The surface that this nanobody covered on KdsC, the 3-deoxy-D-manno-octulosonate 8-phosphate phosphatase of Succinivibrionaceae, comprised the end of a helix, the turn and strand after it, and several neighboring loops. Leucines lay there among lysines and acidic side chains.

Target sequence: MMEKIDTCYGPIDAAIFEKLKNIELIIFDVDGTLTDAGVYLDAKDGEYKKFNTKDGLGIMNLLKSGLKAAVITGRTSPLTVRRMKEVHIDYILQGQLDKGPALDKLCNDFNLTPDKIAVIGDDLNDLPLFQRVGFSACPKDAHSYIQKIASIVLHRDGGHGAGRELCDLLMMAHGLLNTDGGPK

Starting binder: QVQLVESGGGLVQAGGSLRLSCAASESIFSFAAMGWFRQAPGPEREFVATITTRIGKTYYRNSVKGRFTISRDNAKNTVYLQMNNMKPEDTAVYYCAAKEYSYSFRASSFDYWGQGTQVTVSS

This is the structural model for those sequences.
Amino acid sequence: MMEKIDTCYGPIDAAIFEKLKNIELIIFDVDGTLTDAGVYLDAKDGEYKKFNTKDGLGIMNLLKSGLKAAVITGRTSPLTVRRMKEVHIDYILQGQLDKGPALDKLCNDFNLTPDKIAVIGDDLNDLPLFQRVGFSACPKDAHSYIQKIASIVLHRDGGHGAGRELCDLLMMAHGLLNTDGGPK
Amino acid sequence: QVQLVESGGGLVQAGGSLRLSCAASESIFSFAAMGWFRQAPGPEREFVATITTRIGKTYYRNSVKGRFTISRDNAKNTVYLQMNNMKPEDTAVYYCAAKEYSYSFRASSFDYWGQGTQVTVSS
Repeated sequence: MMEKIDTCYGPIDAAIFEKLKNIELIIFDVDGTLTDAGVYLDAKDGEYKKFNTKDGLGIMNLLKSGLKAAVITGRTSPLTVRRMKEVHIDYILQGQLDKGPALDKLCNDFNLTPDKIAVIGDDLNDLPLFQRVGFSACPKDAHSYIQKIASIVLHRDGGHGAGRELCDLLMMAHGLLNTDGGPK
Repeated sequence: QVQLVESGGGLVQAGGSLRLSCAASESIFSFAAMGWFRQAPGPEREFVATITTRIGKTYYRNSVKGRFTISRDNAKNTVYLQMNNMKPEDTAVYYCAAKEYSYSFRASSFDYWGQGTQVTVSS
């Protein structure tokens, strides 16, 4: 119990903000988190991904502020590399069937312990991260089990601003963004 | 055009101290991070220390932890490296660097560089 802080995303427990103050890096899943989990194919060899510009601005603002971001994803796609370059995430681990070893590599490369790390993910393949990081978040439309165990269930869906929402909340917790979402 | 100007290099005896300064031509809040790299004879610039300009979090190469301190003065748009208990192996050209987005400590991820200042530690 239970002071709440009013934010542009609604009231949020102050205890969540205390946890977020300790966080220095967000790990993003891609499919179902930065996308709506759609698989878009054509009758030839065309493959497409739909990313969200609100997430992109949130990530860029986060990185500009001095906080860090990375991607750990099970799939391998040049579309993911292209999009992450556009938003300035240069640490990308693709093809990670087991995300546990990927977290070990990330912690070593950033010289961070898991308690300084947040993850946003939407499905059971994110469990190895959720079980170890200092803070876990999921989109509103995430798998029901992930919703049950996450530190927060976000108000936005995957590919529809969930990534932006976590970026904003982390920046608010660090005093880098006003809780109404406006710039400081 | 962003400019970074180092000062404070020179000759110091082992065990001595030196303070490097890096003045930026614009607000250091234009950058996610600023820091110091060094190059002894050899092909690569070695990470020494960084500071996130808005948050103030500091990161150090393990071999300098406890001896070197990075700090900032926002009003002067300046970042400092206080180097204490210096050793001959600290001899190098020290470079100030800045990056627009904070995602790694690799030299290749830094966008802006100073001209370098020589630091020599005599035994």

Every structure and outcome described here was predicted by computation, and none was measured in an assay. Residues are numbered sequentially along each chain, not by an antibody scheme. Each variant was made from the current lead, initially the starting binder, and compared with it.

The first variant combined F31E in CDR1 with Y101Q in CDR3. F31 had no steady contact, whereas Y101 lay against target M60, L63, K64 and H88. The pair rendered the binder far less potent in prediction, leaving no reliable pose. Loss of the aromatic ring at 101 was the likelier cause, though it was not tested alone.

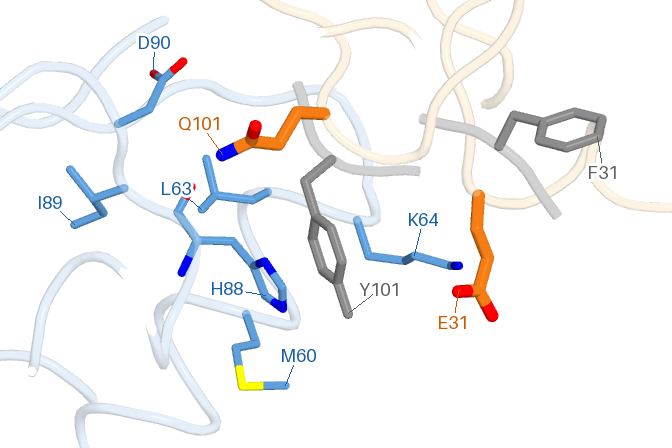
Y101Q and F31E on the earlier pose near target M60, L63, K64 and H88, with old side chains gray, new ones orange and target residues blue. The close-ups each come from a single predicted structure, whose polar contacts are dashed; the text counts only contacts that most of the models share.

S30E and A32L altered two CDR1 residues that met target K64, the serine through a backbone hydrogen bond and the alanine by packing. Predicted binding afterward was greatly reduced. No convincing complex formed, perhaps because leucine needed more room than alanine.

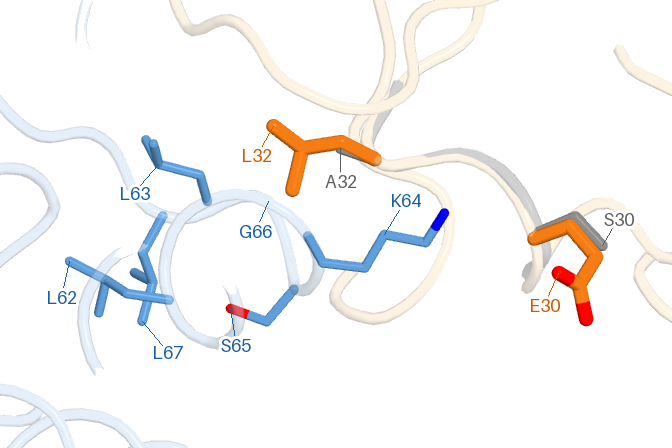
A32L and S30E on the earlier pose, around target K64.

K57I removed a CDR2 salt bridge to target E24, while F105Y added a hydroxyl to a CDR3 ring resting on target K68 and F110. Modelled binding went up, and the variant became the current lead. I57 still touched E24, Y105 met target N111, and binder R54 reached target L176. The salt bridge was apparently dispensable, but neither replacement could be credited separately.

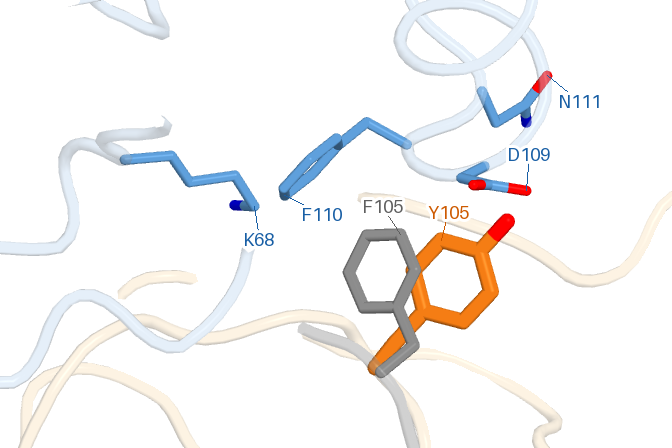
F105Y beside target K68, F110 and N111.

Y103R replaced a CDR3 tyrosine that touched target H88 and D90 and hydrogen-bonded to the histidine. When it was introduced, computed binding improved greatly, and it was carried forward. Arginine kept both neighbors, binder S104 gained two hydrogen bonds to D90, and binder Y105 settled against target K68. A flexible, positive side chain probably suited the approach to the aspartate.

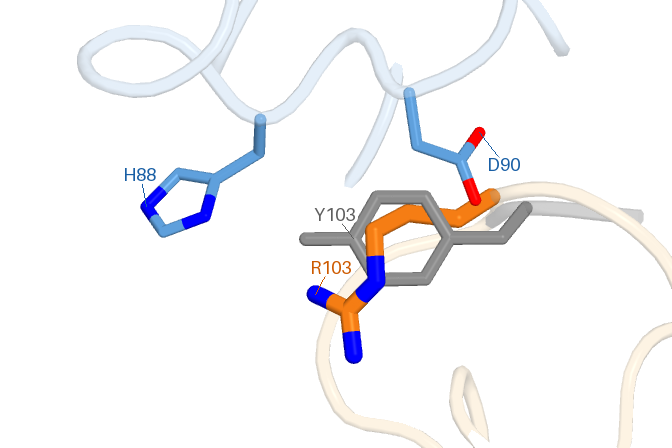
Y103R beside target H88 and D90.

A32Y put an aromatic ring where a methyl group had met target K64. It made the binder much less potent in the model. No dependable pose emerged, suggesting too little space against the helix.

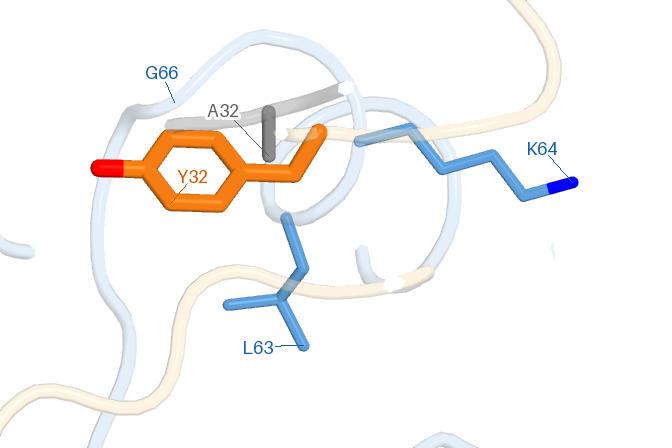
A32Y near target L63, K64 and G66.

S104R replaced the serine whose backbone and side chain both bonded to target D90. Binding after this replacement was predicted to be reduced. Arginine lay against target Y91 and F110 instead, and binder R103 and Y105 each lost a packing contact. A positive charge seemed no substitute for serine's short-range hydrogen bonds.

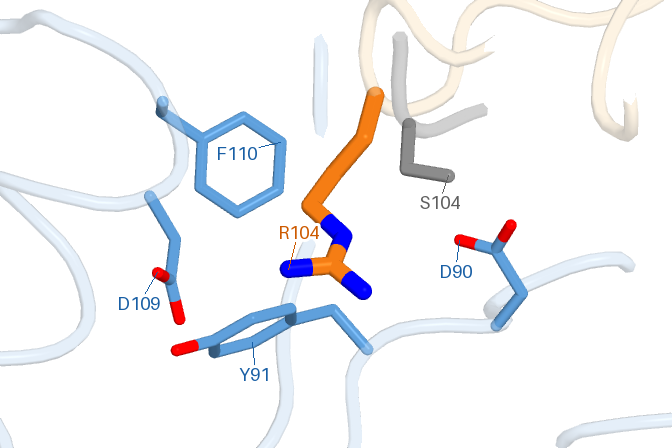
S104R among target D90, Y91 and F110.

A32T enlarged the alanine beside target K64 more modestly. Predicted binding went down sharply, and the binder could not be placed with confidence. Even a small branched side chain appeared to exceed the available room.

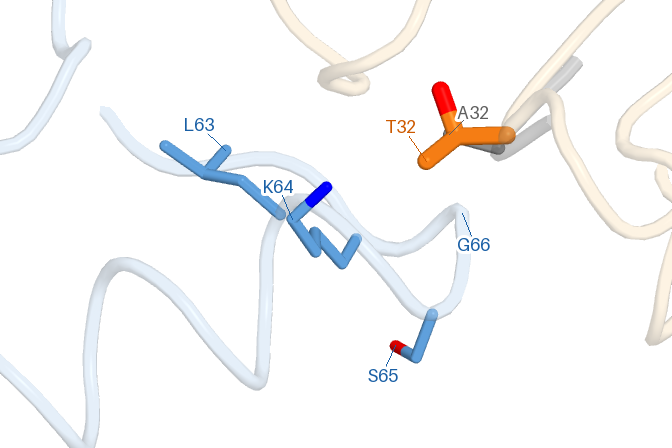
A32T near target L63, K64 and S65.

E100I and S102K came together in CDR3. E100 only grazed target L63 and K64, but S102 hydrogen-bonded to the backbones of target L63 and G66. With both introduced, modelled binding weakened greatly and no settled pose remained. Lysine may have been too long for the serine's niche, although E100I could have contributed.

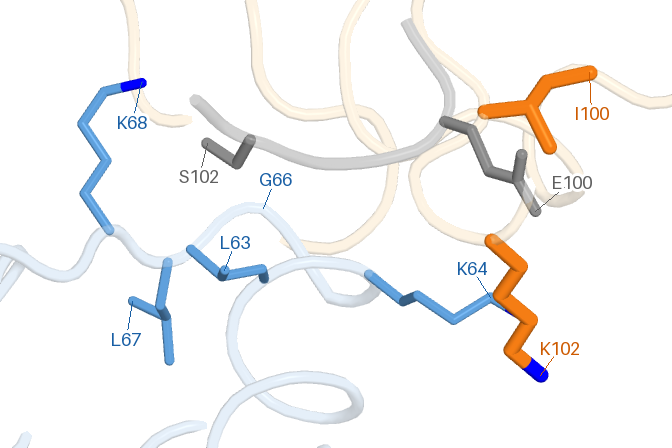
S102K and E100I on the earlier pose, near target L63, K64 and G66.

I55L, I57L and Y59H reshaped CDR2, where I55 touched target L67 and L176, I57 touched target E24, and Y59 skimmed target F110. Together they rendered the binder more potent in prediction, and this variant became the current lead. L55 added target H174 to its contacts, L57 stayed on E24, and H59 met target N111. A better hydrophobic fit at 55 was one plausible explanation.

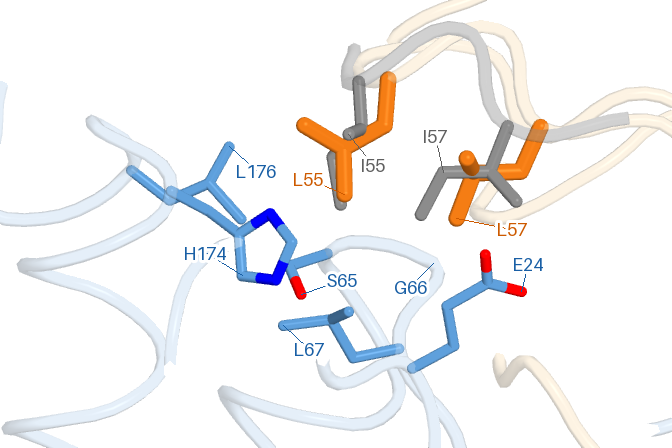
I55L and I57L with target E24, L67, H174 and L176.

S104P put proline in place of the serine bonded to target D90. Computed binding afterward was much reduced. Proline, lacking both a hydroxyl and an amide hydrogen, rested on target Y91 and F110, and a new salt bridge from binder R103 to D90 did not compensate. As with arginine, the lost hydrogen bonds were the likely cost.

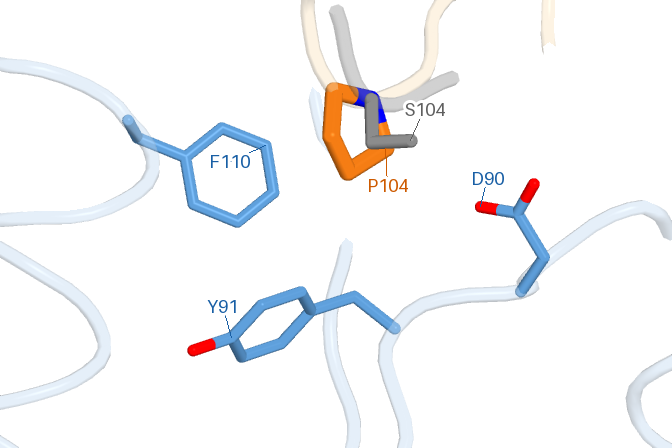
S104P beside target D90, Y91 and F110.

H59Y restored tyrosine where histidine had touched target N111. Predicted binding went up, and the replacement was kept. Y59 now hydrogen-bonded to target E24 and lay against target K68, while binder Y60 and Y105 gained hydrogen bonds to target N111 and F110, respectively. The longer phenol probably reached a partner that histidine could not, which suggested that the earlier CDR2 gain had come from one or both leucines.

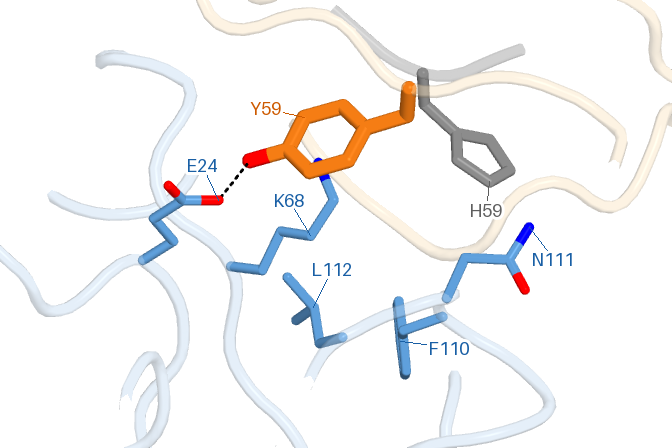
H59Y among target E24, K68 and N111.

Y59E, Y105H and S109E changed the tyrosine bonded to target E24, the tyrosine on target K68 and F110, and a serine at the fringe of target D90. Once they were introduced, expected binding weakened markedly. E59 formed a salt bridge with K68, but H105 had no steady contact and E109 sat near the like-charged D90. Lost ring packing and repulsion may both have mattered.

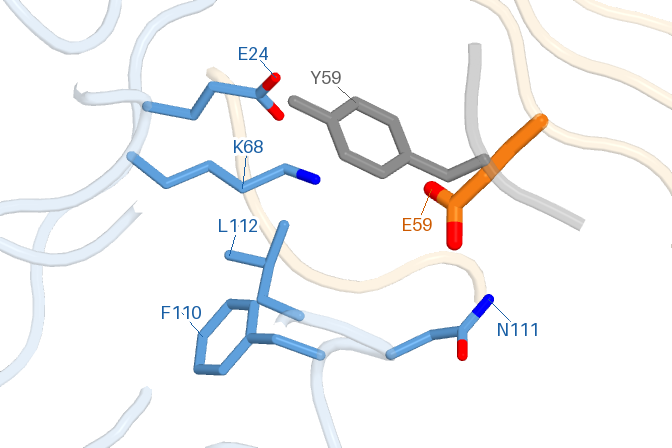
Y59E near target E24 and K68.

R103S, S104P and Y105F altered consecutive residues that hydrogen-bonded to target H88, D90 and the F110 backbone, respectively. They left the binder far less potent in the model. S103 made only glancing contact, P104 and F105 packed without those bonds, and binder R106 lost its bond to the D90 backbone. Packing alone seemed insufficient along this stretch.

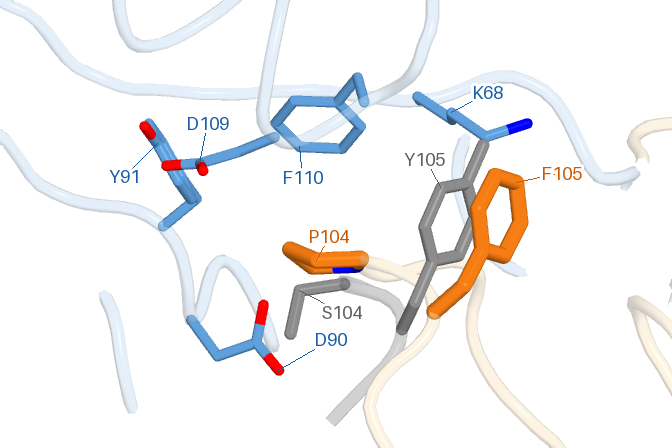
Y105F and S104P with target K68, D90, Y91 and F110.

L55Q exchanged the leucine lying against target L67, H174 and L176 for a polar residue of similar size. Predicted binding after the exchange was greatly reduced, with no trustworthy pose. Burying an amide in this largely nonpolar patch was probably costly.

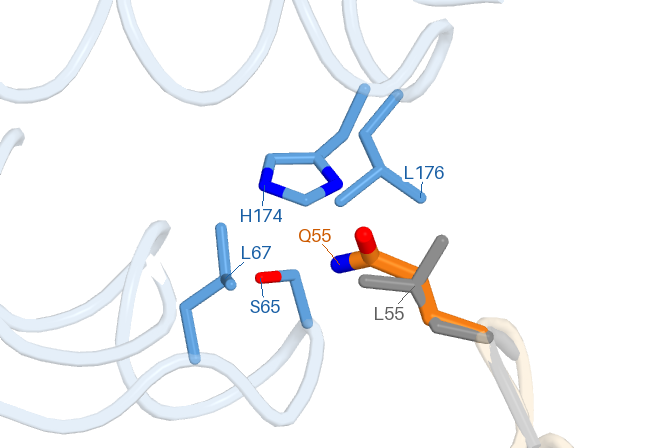
L55Q on the earlier pose, near target L67, H174 and L176.

A32S added a hydroxyl beside target K64, and R54G removed an arginine that bonded to the K64 backbone and touched target L176. Computed binding went down steeply, and no well-defined complex remained. Crowding at 32, the missing arginine or a looser CDR2 could each have been responsible.

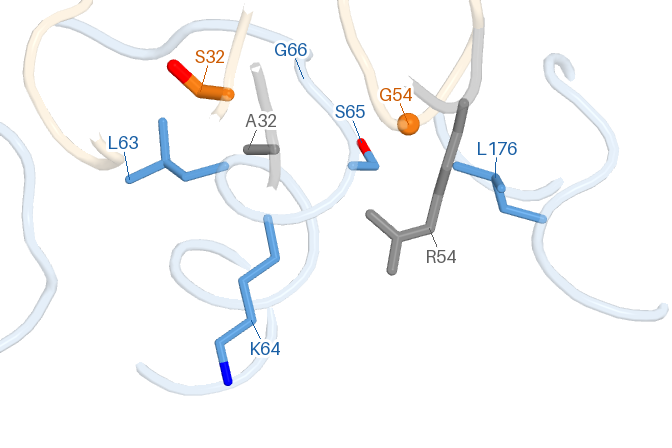
A32S and R54G near target K64 and L176.

R103Y returned tyrosine to the position where arginine now hydrogen-bonded to target H88 and touched target D90. With it introduced, modelled binding weakened greatly. Tyrosine kept only the D90 contact, and binder R54 lost its bond to target K64. The reversal supported the inference that arginine fitted this polar site better.

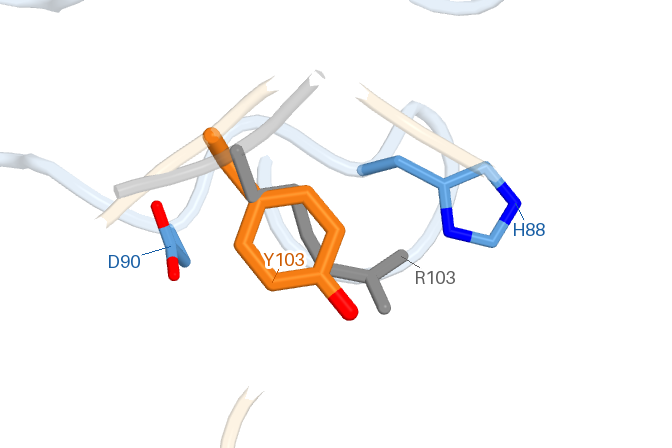
R103Y beside target H88 and D90.

S102L replaced the serine that bonded to the target's L63 and G66 backbones and to K68. It rendered the binder far less potent in prediction. Leucine touched G66 and K68 but made none of those bonds, and binder R54, Y60 and S104 each lost a hydrogen bond, although others appeared at binder S30 and Y59. Its bulk probably shifted the wider interface.

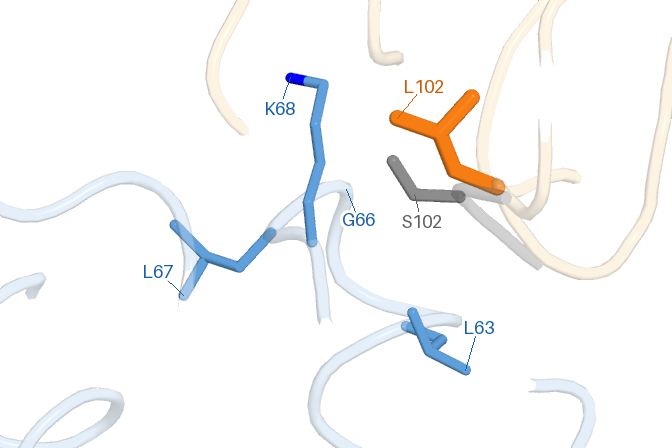
S102L among target L63, G66 and K68.

Y101E and S102T changed the ring lying on target M60, L63, K64 and H88, together with the serine bonded to L63, G66 and K68. Predicted binding afterward was severely reduced, and no credible pose was found. A carboxylate likely suited the ring's site poorly, and threonine's methyl may have crowded the turn, but the effects were not separated.

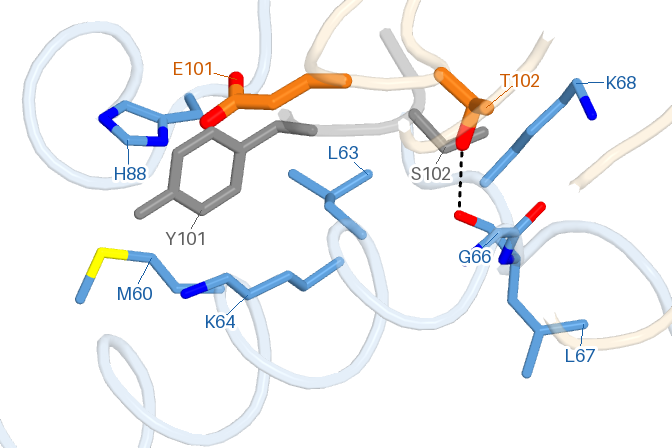
S102T and Y101E with target M60, L63, K64, G66 and H88.

The best design overall was the lead obtained with H59Y. It differed from the start by I55L, K57L, Y103R and F105Y, and was predicted to bind far better, with a confidently modelled interface.

Final binder: QVQLVESGGGLVQAGGSLRLSCAASESIFSFAAMGWFRQAPGPEREFVATITTRLGLTYYRNSVKGRFTISRDNAKNTVYLQMNNMKPEDTAVYYCAAKEYSRSYRASSFDYWGQGTQVTVSS

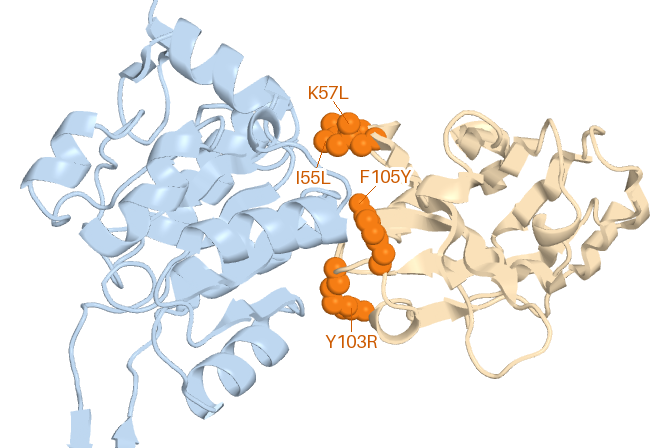
The final complex, with the target pale blue, the binder pale orange and side chains that differ from the start as orange spheres.

The predictions favored an interface carried by the binder's CDR3 and CDR2. In CDR3 they favored serine at 102 against the target backbone, arginine at 103 beside target H88 and D90, and serine at 104 to hydrogen-bond to D90. Tyrosines at 101 and 105 also appeared preferred, though only combined replacements tested them. In CDR2 they favored a nonpolar side chain such as leucine at 55 and a tyrosine at 59 that reached target E24, while 57 did not need a charge. They disfavored enlarging the alanine at 32, adding bulk at 102, making 55 polar, and trading CDR3 hydrogen bonds for packing alone. Less certainly, they argued against removing binder R54 or placing an acid near target D90.